Mutations in a minibinder against a bacterial nucleotidyl transferase domain protein

The target is a bacterial protein containing a polymerase nucleotidyl transferase domain, and the sequence shown may be only one domain of it. The binding site consists mostly of loops.

Target sequence: MPVPSLPSFAITWPNRQTVDEAVRRWAAELVRKHPVPRILAIGYFGSYARGDWGFGSDVDLLVIVEDDPTPFIERAVRYQTLSLPVPADLFVYTRDEWQAIQEQPSGRHIAREVVWVWPAGNGGSIQTSPAT

Starting binder, 80 residues: SEEERIKKMKAAFLFFMEAKAIALDVIENGGDVEEFKKEFDKLEEEYLKEFGDDEDFVNFMKKIFKDLLEQLKYILKQQQ

Structure prediction before any mutation:
Amino acid sequence: MPVPSLPSFAITWPNRQTVDEAVRRWAAELVRKHPVPRILAIGYFGSYARGDWGFGSDVDLLVIVEDDPTPFIERAVRYQTLSLPVPADLFVYTRDEWQAIQEQPSGRHIAREVVWVWPAGNGGSIQTSPAT
Amino acid sequence: SEEERIKKMKAAFLFFMEAKAIALDVIENGGDVEEFKKEFDKLEEEYLKEFGDDEDFVNFMKKIFKDLLEQLKYILKQQQ
Repeated sequence: MPVPSLPSFAITWPNRQTVDEAVRRWAAELVRKHPVPRILAIGYFGSYARGDWGFGSDVDLLVIVEDDPTPFIERAVRYQTLSLPVPADLFVYTRDEWQAIQEQPSGRHIAREVVWVWPAGNGGSIQTSPAT
Repeated sequence: SEEERIKKMKAAFLFFMEAKAIALDVIENGGDVEEFKKEFDKLEEEYLKEFGDDEDFVNFMKKIFKDLLEQLKYILKQQQ
């Protein structure tokens, strides 16, 4: 009687590559589903971006939109994260808010470590910086 | 121990995946928040048997409950 021939690697808290690939797929789908407000950039920061993730780590997600009159605290719930393999902390800034927070130490820290995943990482015709 | 740390990490991953499956099932089958709470409580009770004395694990489960419930409420409201 053969035992199922599953791969021998153990189920563990998702590694950096697993989360990166999932976030890239999630980002593309998010943009497709949400044409308004217009999404300018999506990335992740925190432990998965730095490579020091561990037990129970969330992925810290950053979504930059062109404009959004909705109060900041109410924005994230619109963007469902159920497809992601880890819990997510989602932050949605307008272009202007993202520019402003980069003038503060915490925002500069985020900007230095963020991994931008959308637009797809070729740096082509769409700026990932919200300077526009 | 290292073995206990690995067991805890695997349990946390499985708990999260099972909790998400409950939320997705409620969404797909037109259920409600009370169905989610009931099924989540059953799942949580299973893990409390082994991890009930682990404050970090218990807090992790509470965080997952809060996060999934918030997303579920929004999704179900959109289906009305």

All structures here are computed, and so is the direction of every change in binding; nothing has been measured.

Binder helix 1 meets the target loops around Trp13 and Phe55 and the target stretch from Leu82 to Pro87. Binder helix 3 shares these surfaces and extends to target Val77, Arg78 and Gln80. Each mutant is made from, and compared with, the running best, initially the starting binder. Mutations always refer to binder residues.

1. Tyr74Leu/Ile75Lys is inferior by the score. Binder Tyr74 originally lies against target Val77 and Arg78, and binder Ile75 against target Gln80. The mutant cannot be placed reliably on the target. Losing the ring, or adding positive charge near an arginine, could be responsible.

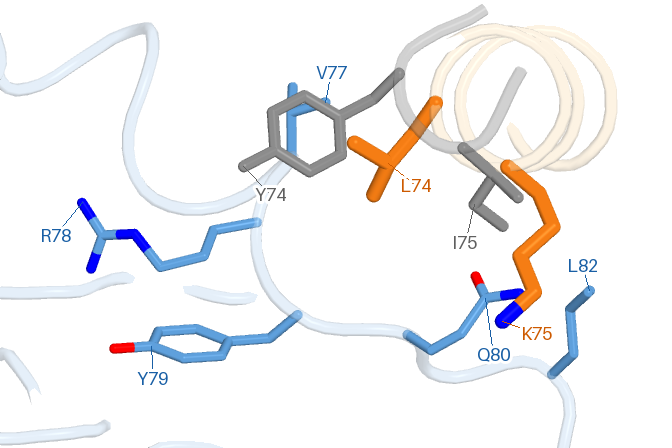
Tyr74Leu/Ile75Lys near target Val77, Arg78 and Gln80, with old side chains gray, new ones orange and target residues blue. Throughout, dashed lines are the polar contacts of just the one model drawn; the text counts only contacts that most of the models share.

2. With Asp56Glu, the modelled interaction is essentially unchanged. The aspartate has no consistent partner, while the glutamate, one methylene longer, reaches target Phe55. The added contact brings no evident benefit, and the mutation is not kept.

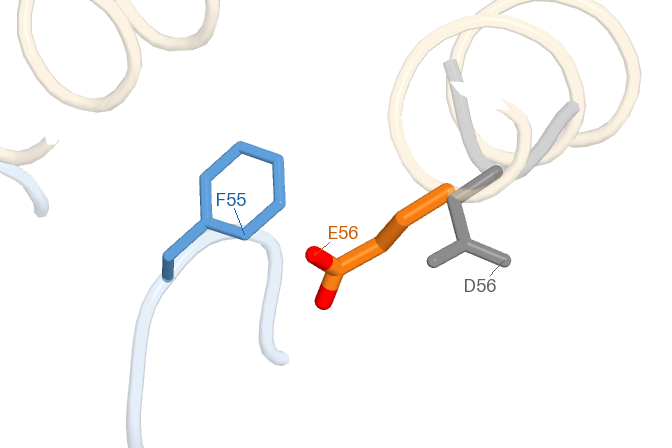
Asp56Glu beside target Phe55.

3. Leu14Met/Phe16Val makes the modelled interface deteriorate. Binder Leu14 only grazes target Ile11, whereas binder Phe16 covers target Pro85, Val86 and Pro87. The mutant's placement is uncertain. A short, branched valine probably cannot span that nonpolar stretch, although the two mutations are not tested separately.

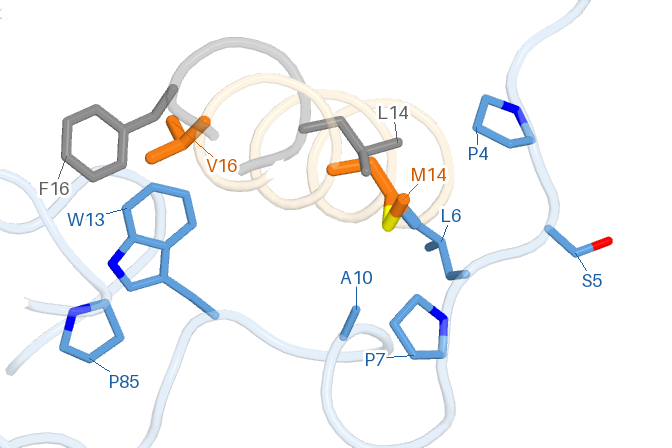
Leu14Met/Phe16Val with nearby target residues, including Pro7, Trp13 and Pro85.

4. For Phe13His/Gln71Lys, the modelled interaction gets weaker. Binder Phe13 rests on target Ile11, Trp13 and Pro14, while binder Gln71 hydrogen bonds to target Thr81, including its backbone, and touches target Leu82. No dependable complex emerges for the mutant. Either change could hurt: histidine is more polar than phenylalanine, and lysine cannot both donate and accept hydrogen bonds as an amide does.

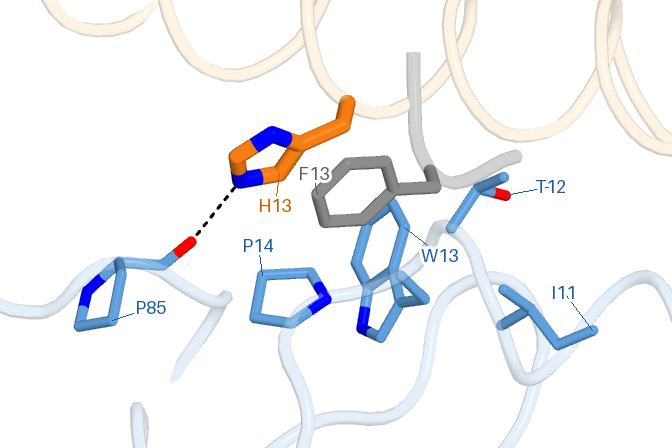
Phe13His with target Ile11, Thr12, Trp13, Pro14 and Pro85.

5. Phe60Pro/Tyr74His is inferior to the running best by the score. It replaces the ring lying on target Trp13 and Gly56, and shrinks the one on target Val77 and Arg78. Proline may also distort helix 3, since it lacks a backbone amide hydrogen, but the mutant complex is too uncertain to show the cause.

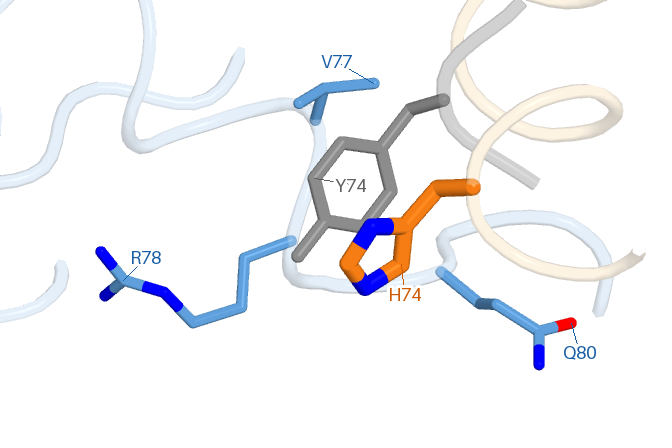
Tyr74His with target Val77, Arg78 and Gln80.

6. Under Tyr74Trp/Ile75Leu, the modelled interface deteriorates. The original pair contacts target Val77, Arg78 and Gln80, and the new contacts cannot be assigned with confidence. Because aromatic and aliphatic character are both preserved, the result suggests that shape matters at one or both positions.

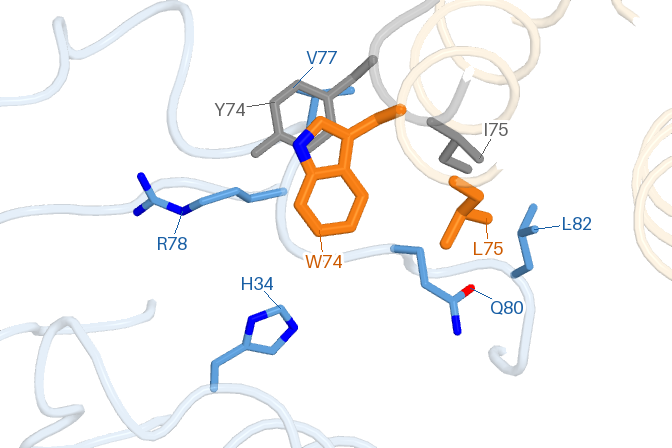
Tyr74Trp/Ile75Leu with target His34, Val77, Arg78, Gln80 and Leu82.

7. Lys10Ile/Phe57Trp gives a weaker modelled interaction. Binder Lys10 starts against target Ile11, and binder Phe57 only brushes target Phe55. The mutant has no well-defined binding geometry, and these modest contacts do not explain the loss.

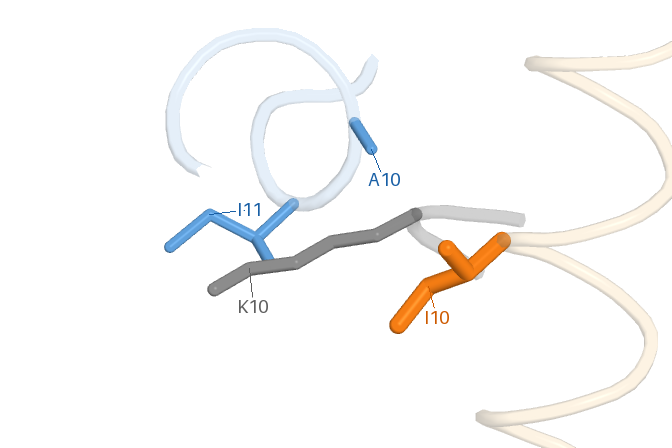
Lys10Ile beside target Ala10 and Ile11.

8. With Phe13Tyr/Glu70Lys, the modelled interface improves, and this mutant becomes the running best. Binder Tyr13 keeps the contacts with target Ile11 and Pro14 but loses that with Trp13. Binder Lys70 settles against target Val77, which the glutamate hardly reaches. Lysine's longer hydrocarbon stem may suit the valine, but neither mutation can be credited alone.

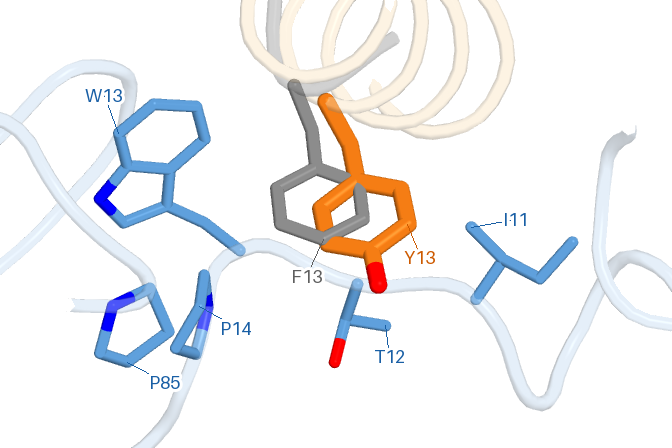
Phe13Tyr with target Ile11, Thr12, Trp13, Pro14 and Pro85.

9. Asp56Glu, in this new background, is about level by the score. A marginal contact with target Phe55 becomes a fuller one, and binder Leu14 now lies against target Ile11. More contact need not mean stronger predicted binding, and the running best keeps its aspartate.

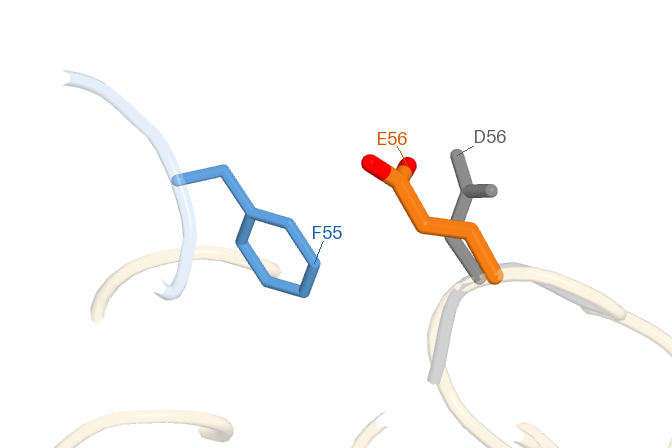
Asp56Glu next to target Phe55.

10. Phe60Ser makes the modelled interaction much weaker. The phenylalanine bridges target Trp13, Phe55 and Gly56, whereas serine holds no steady contact. Binder Ile64 also loses target Pro87, and a new hydrogen bond from binder Tyr13 to the backbone of target Pro85 does not compensate. This single mutation isolates position 60, whose large nonpolar ring probably anchors the binder across two target loops.

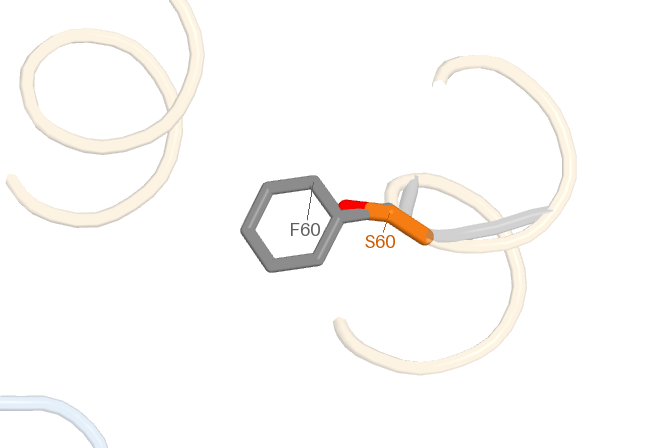
Phe60Ser, with the old binder superimposed on the new pose.

11. Phe16Tyr is superior by the score and is carried forward. The ring still covers target Pro85, Val86 and Pro87, and now also reaches target Trp13. Binder Tyr13 gains a contact with target Thr12. Aromatic faces generally sit well against proline, and the hydroxyl seems to extend the side chain's reach without disturbing that fit.

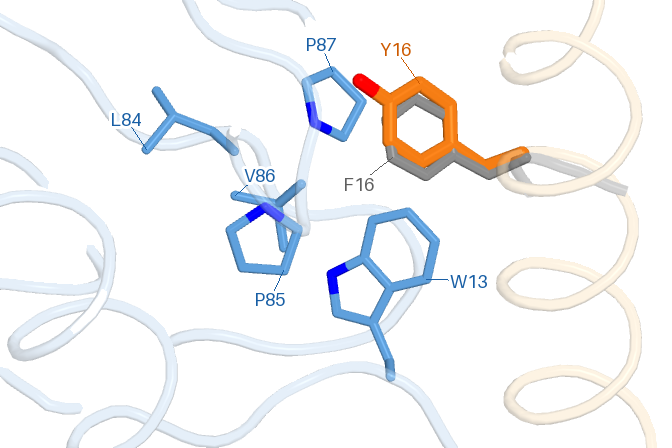
Phe16Tyr with target Trp13 and Leu84 through Pro87.

12. For Tyr13Phe/Asp56Glu, the modelled interaction gets stronger, and both mutations enter the running best. In this background, either ring at binder position 13 contacts target Ile11, Thr12, Trp13 and Pro14, while binder Glu56 again firms up the contact with target Phe55. The earlier neutrality of Asp56Glu hints that removing the hydroxyl helps, but neither change is isolated here, and the contacts do not settle the matter.

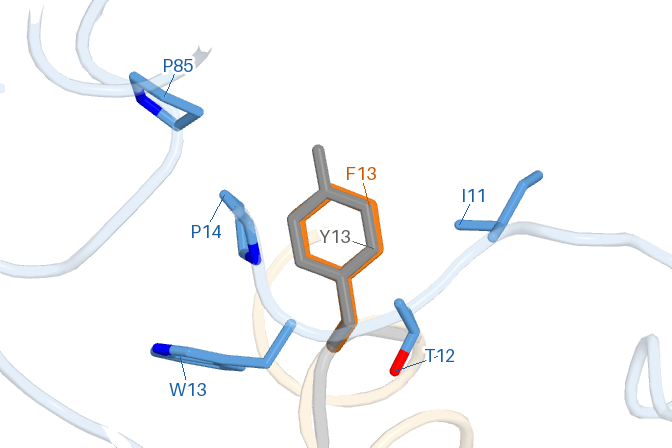
Tyr13Phe with target Ile11 through Pro14 and Pro85.

13. Lys8Met/Tyr16Asn is far inferior by the score. In the running best, binder Lys8 lies on target Phe55, and binder Tyr16 spans target Trp13 and Pro85 through Pro87. The mutant yields no trustworthy arrangement. Small, polar asparagine would probably leave that nonpolar surface uncovered, though the methionine may contribute too.

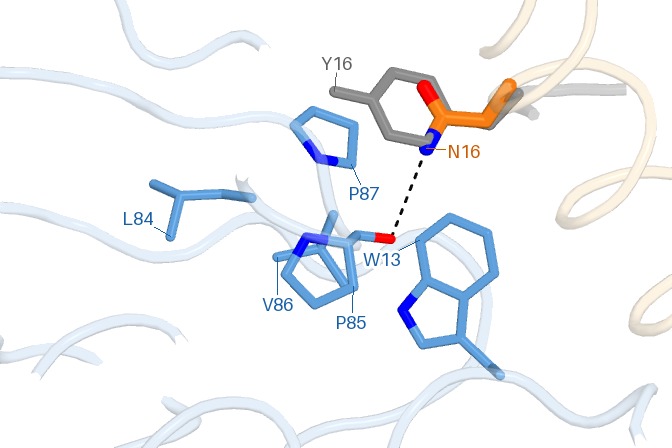
Tyr16Asn with target Trp13 and Leu84 through Pro87.

14. With Phe13Glu/Lys20Leu, the modelled interface deteriorates sharply. A charge replaces the ring that covers target Ile11 through Pro14. Leucine's side chain, meanwhile, cannot supply the hydrogen bonds that binder Lys20 makes to the backbone of target Leu82 and Leu84. Both are plausible costs, although the mutant's position on the target is unresolved.

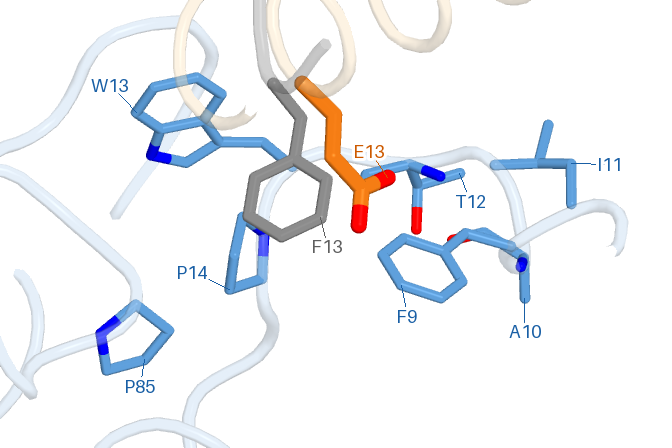
Phe13Glu with target Phe9 through Pro14 and Pro85.

15. Lys8Phe/Met9Ser leaves the modelled interaction much weaker. Both original side chains rest on target Phe55; the serine still does, but the new phenylalanine scarcely meets it. Binder Lys10, Ala12 and Tyr16 lose their contacts with target Thr12, Phe55 and Pro85, respectively. These scattered losses suggest that helix 1 sits differently.

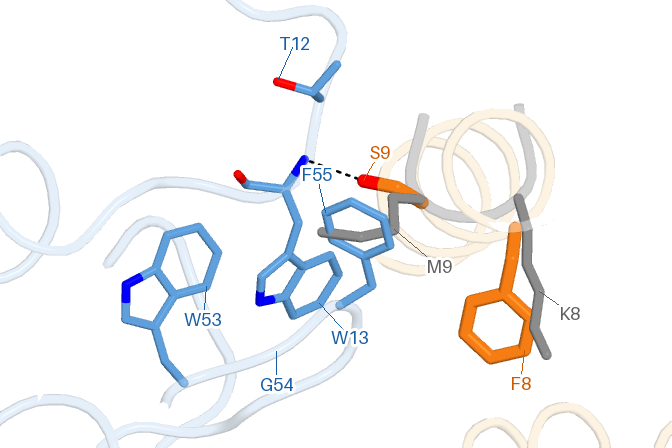
Lys8Phe/Met9Ser with target Thr12, Trp13, Trp53, Gly54 and Phe55.

16. Tyr16Met/Gln71Tyr is greatly inferior by the score. It removes both the ring on target Trp13 and Pro85 through Pro87 and the amide that hydrogen bonds to target Thr81. No reliable new contacts can be read. Flexible methionine may substitute poorly for a flat ring, and tyrosine may be too bulky for the glutamine's place.

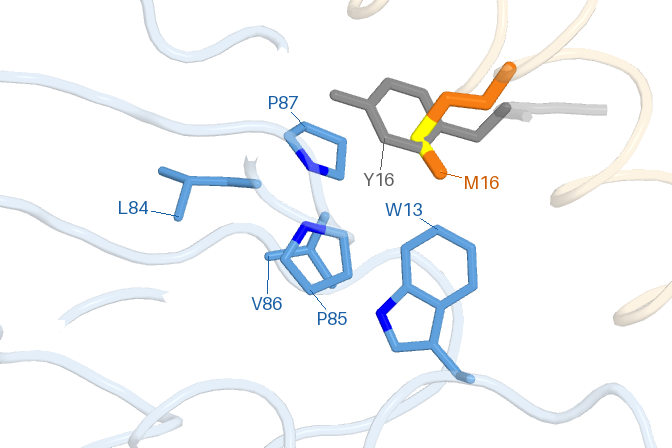
Tyr16Met with target Trp13 and Leu84 through Pro87.

The best design overall is mutant 12, which is far superior to the starting binder by the score and has a confidently predicted interface. Its net mutations are Phe16Tyr/Asp56Glu/Glu70Lys, since position 13 returns to phenylalanine.

Final binder: SEEERIKKMKAAFLFYMEAKAIALDVIENGGDVEEFKKEFDKLEEEYLKEFGDDEEFVNFMKKIFKDLLKQLKYILKQQQ

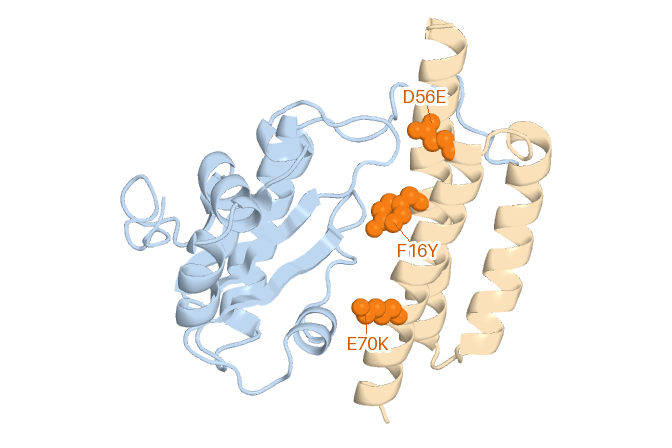
The final complex, with the target pale blue, the binder pale orange and the side chains that differ from the start as orange spheres.

Against this target, the predictions favor an aromatic core around target Trp13. Single mutations give the clearest evidence: at binder position 60, phenylalanine is much preferred to serine, and at position 16, over target Pro85 through Pro87, tyrosine is preferred to phenylalanine. Binder Phe13 completes the core, with tyrosine also tolerated there.

Around that core, the favored design uses binder Lys20 and Gln71 to hydrogen bond to the target backbone, and binder Lys63, never varied, to form a salt bridge with target Asp58. Binder Lys8 and Met9 lie on target Phe55, while binder Lys70, Tyr74 and Ile75 cover the patch formed by target Val77, Arg78 and Gln80. Support for the varied positions in this group comes from paired mutations and is less certain.

The predictions argue against small or charged replacements for the core rings, against proline within helix 3, and against giving up the hydrogen bonds to the target backbone. They also give no reason to add bulk at the edges, where every mutant carrying a new or larger ring is inferior by the score.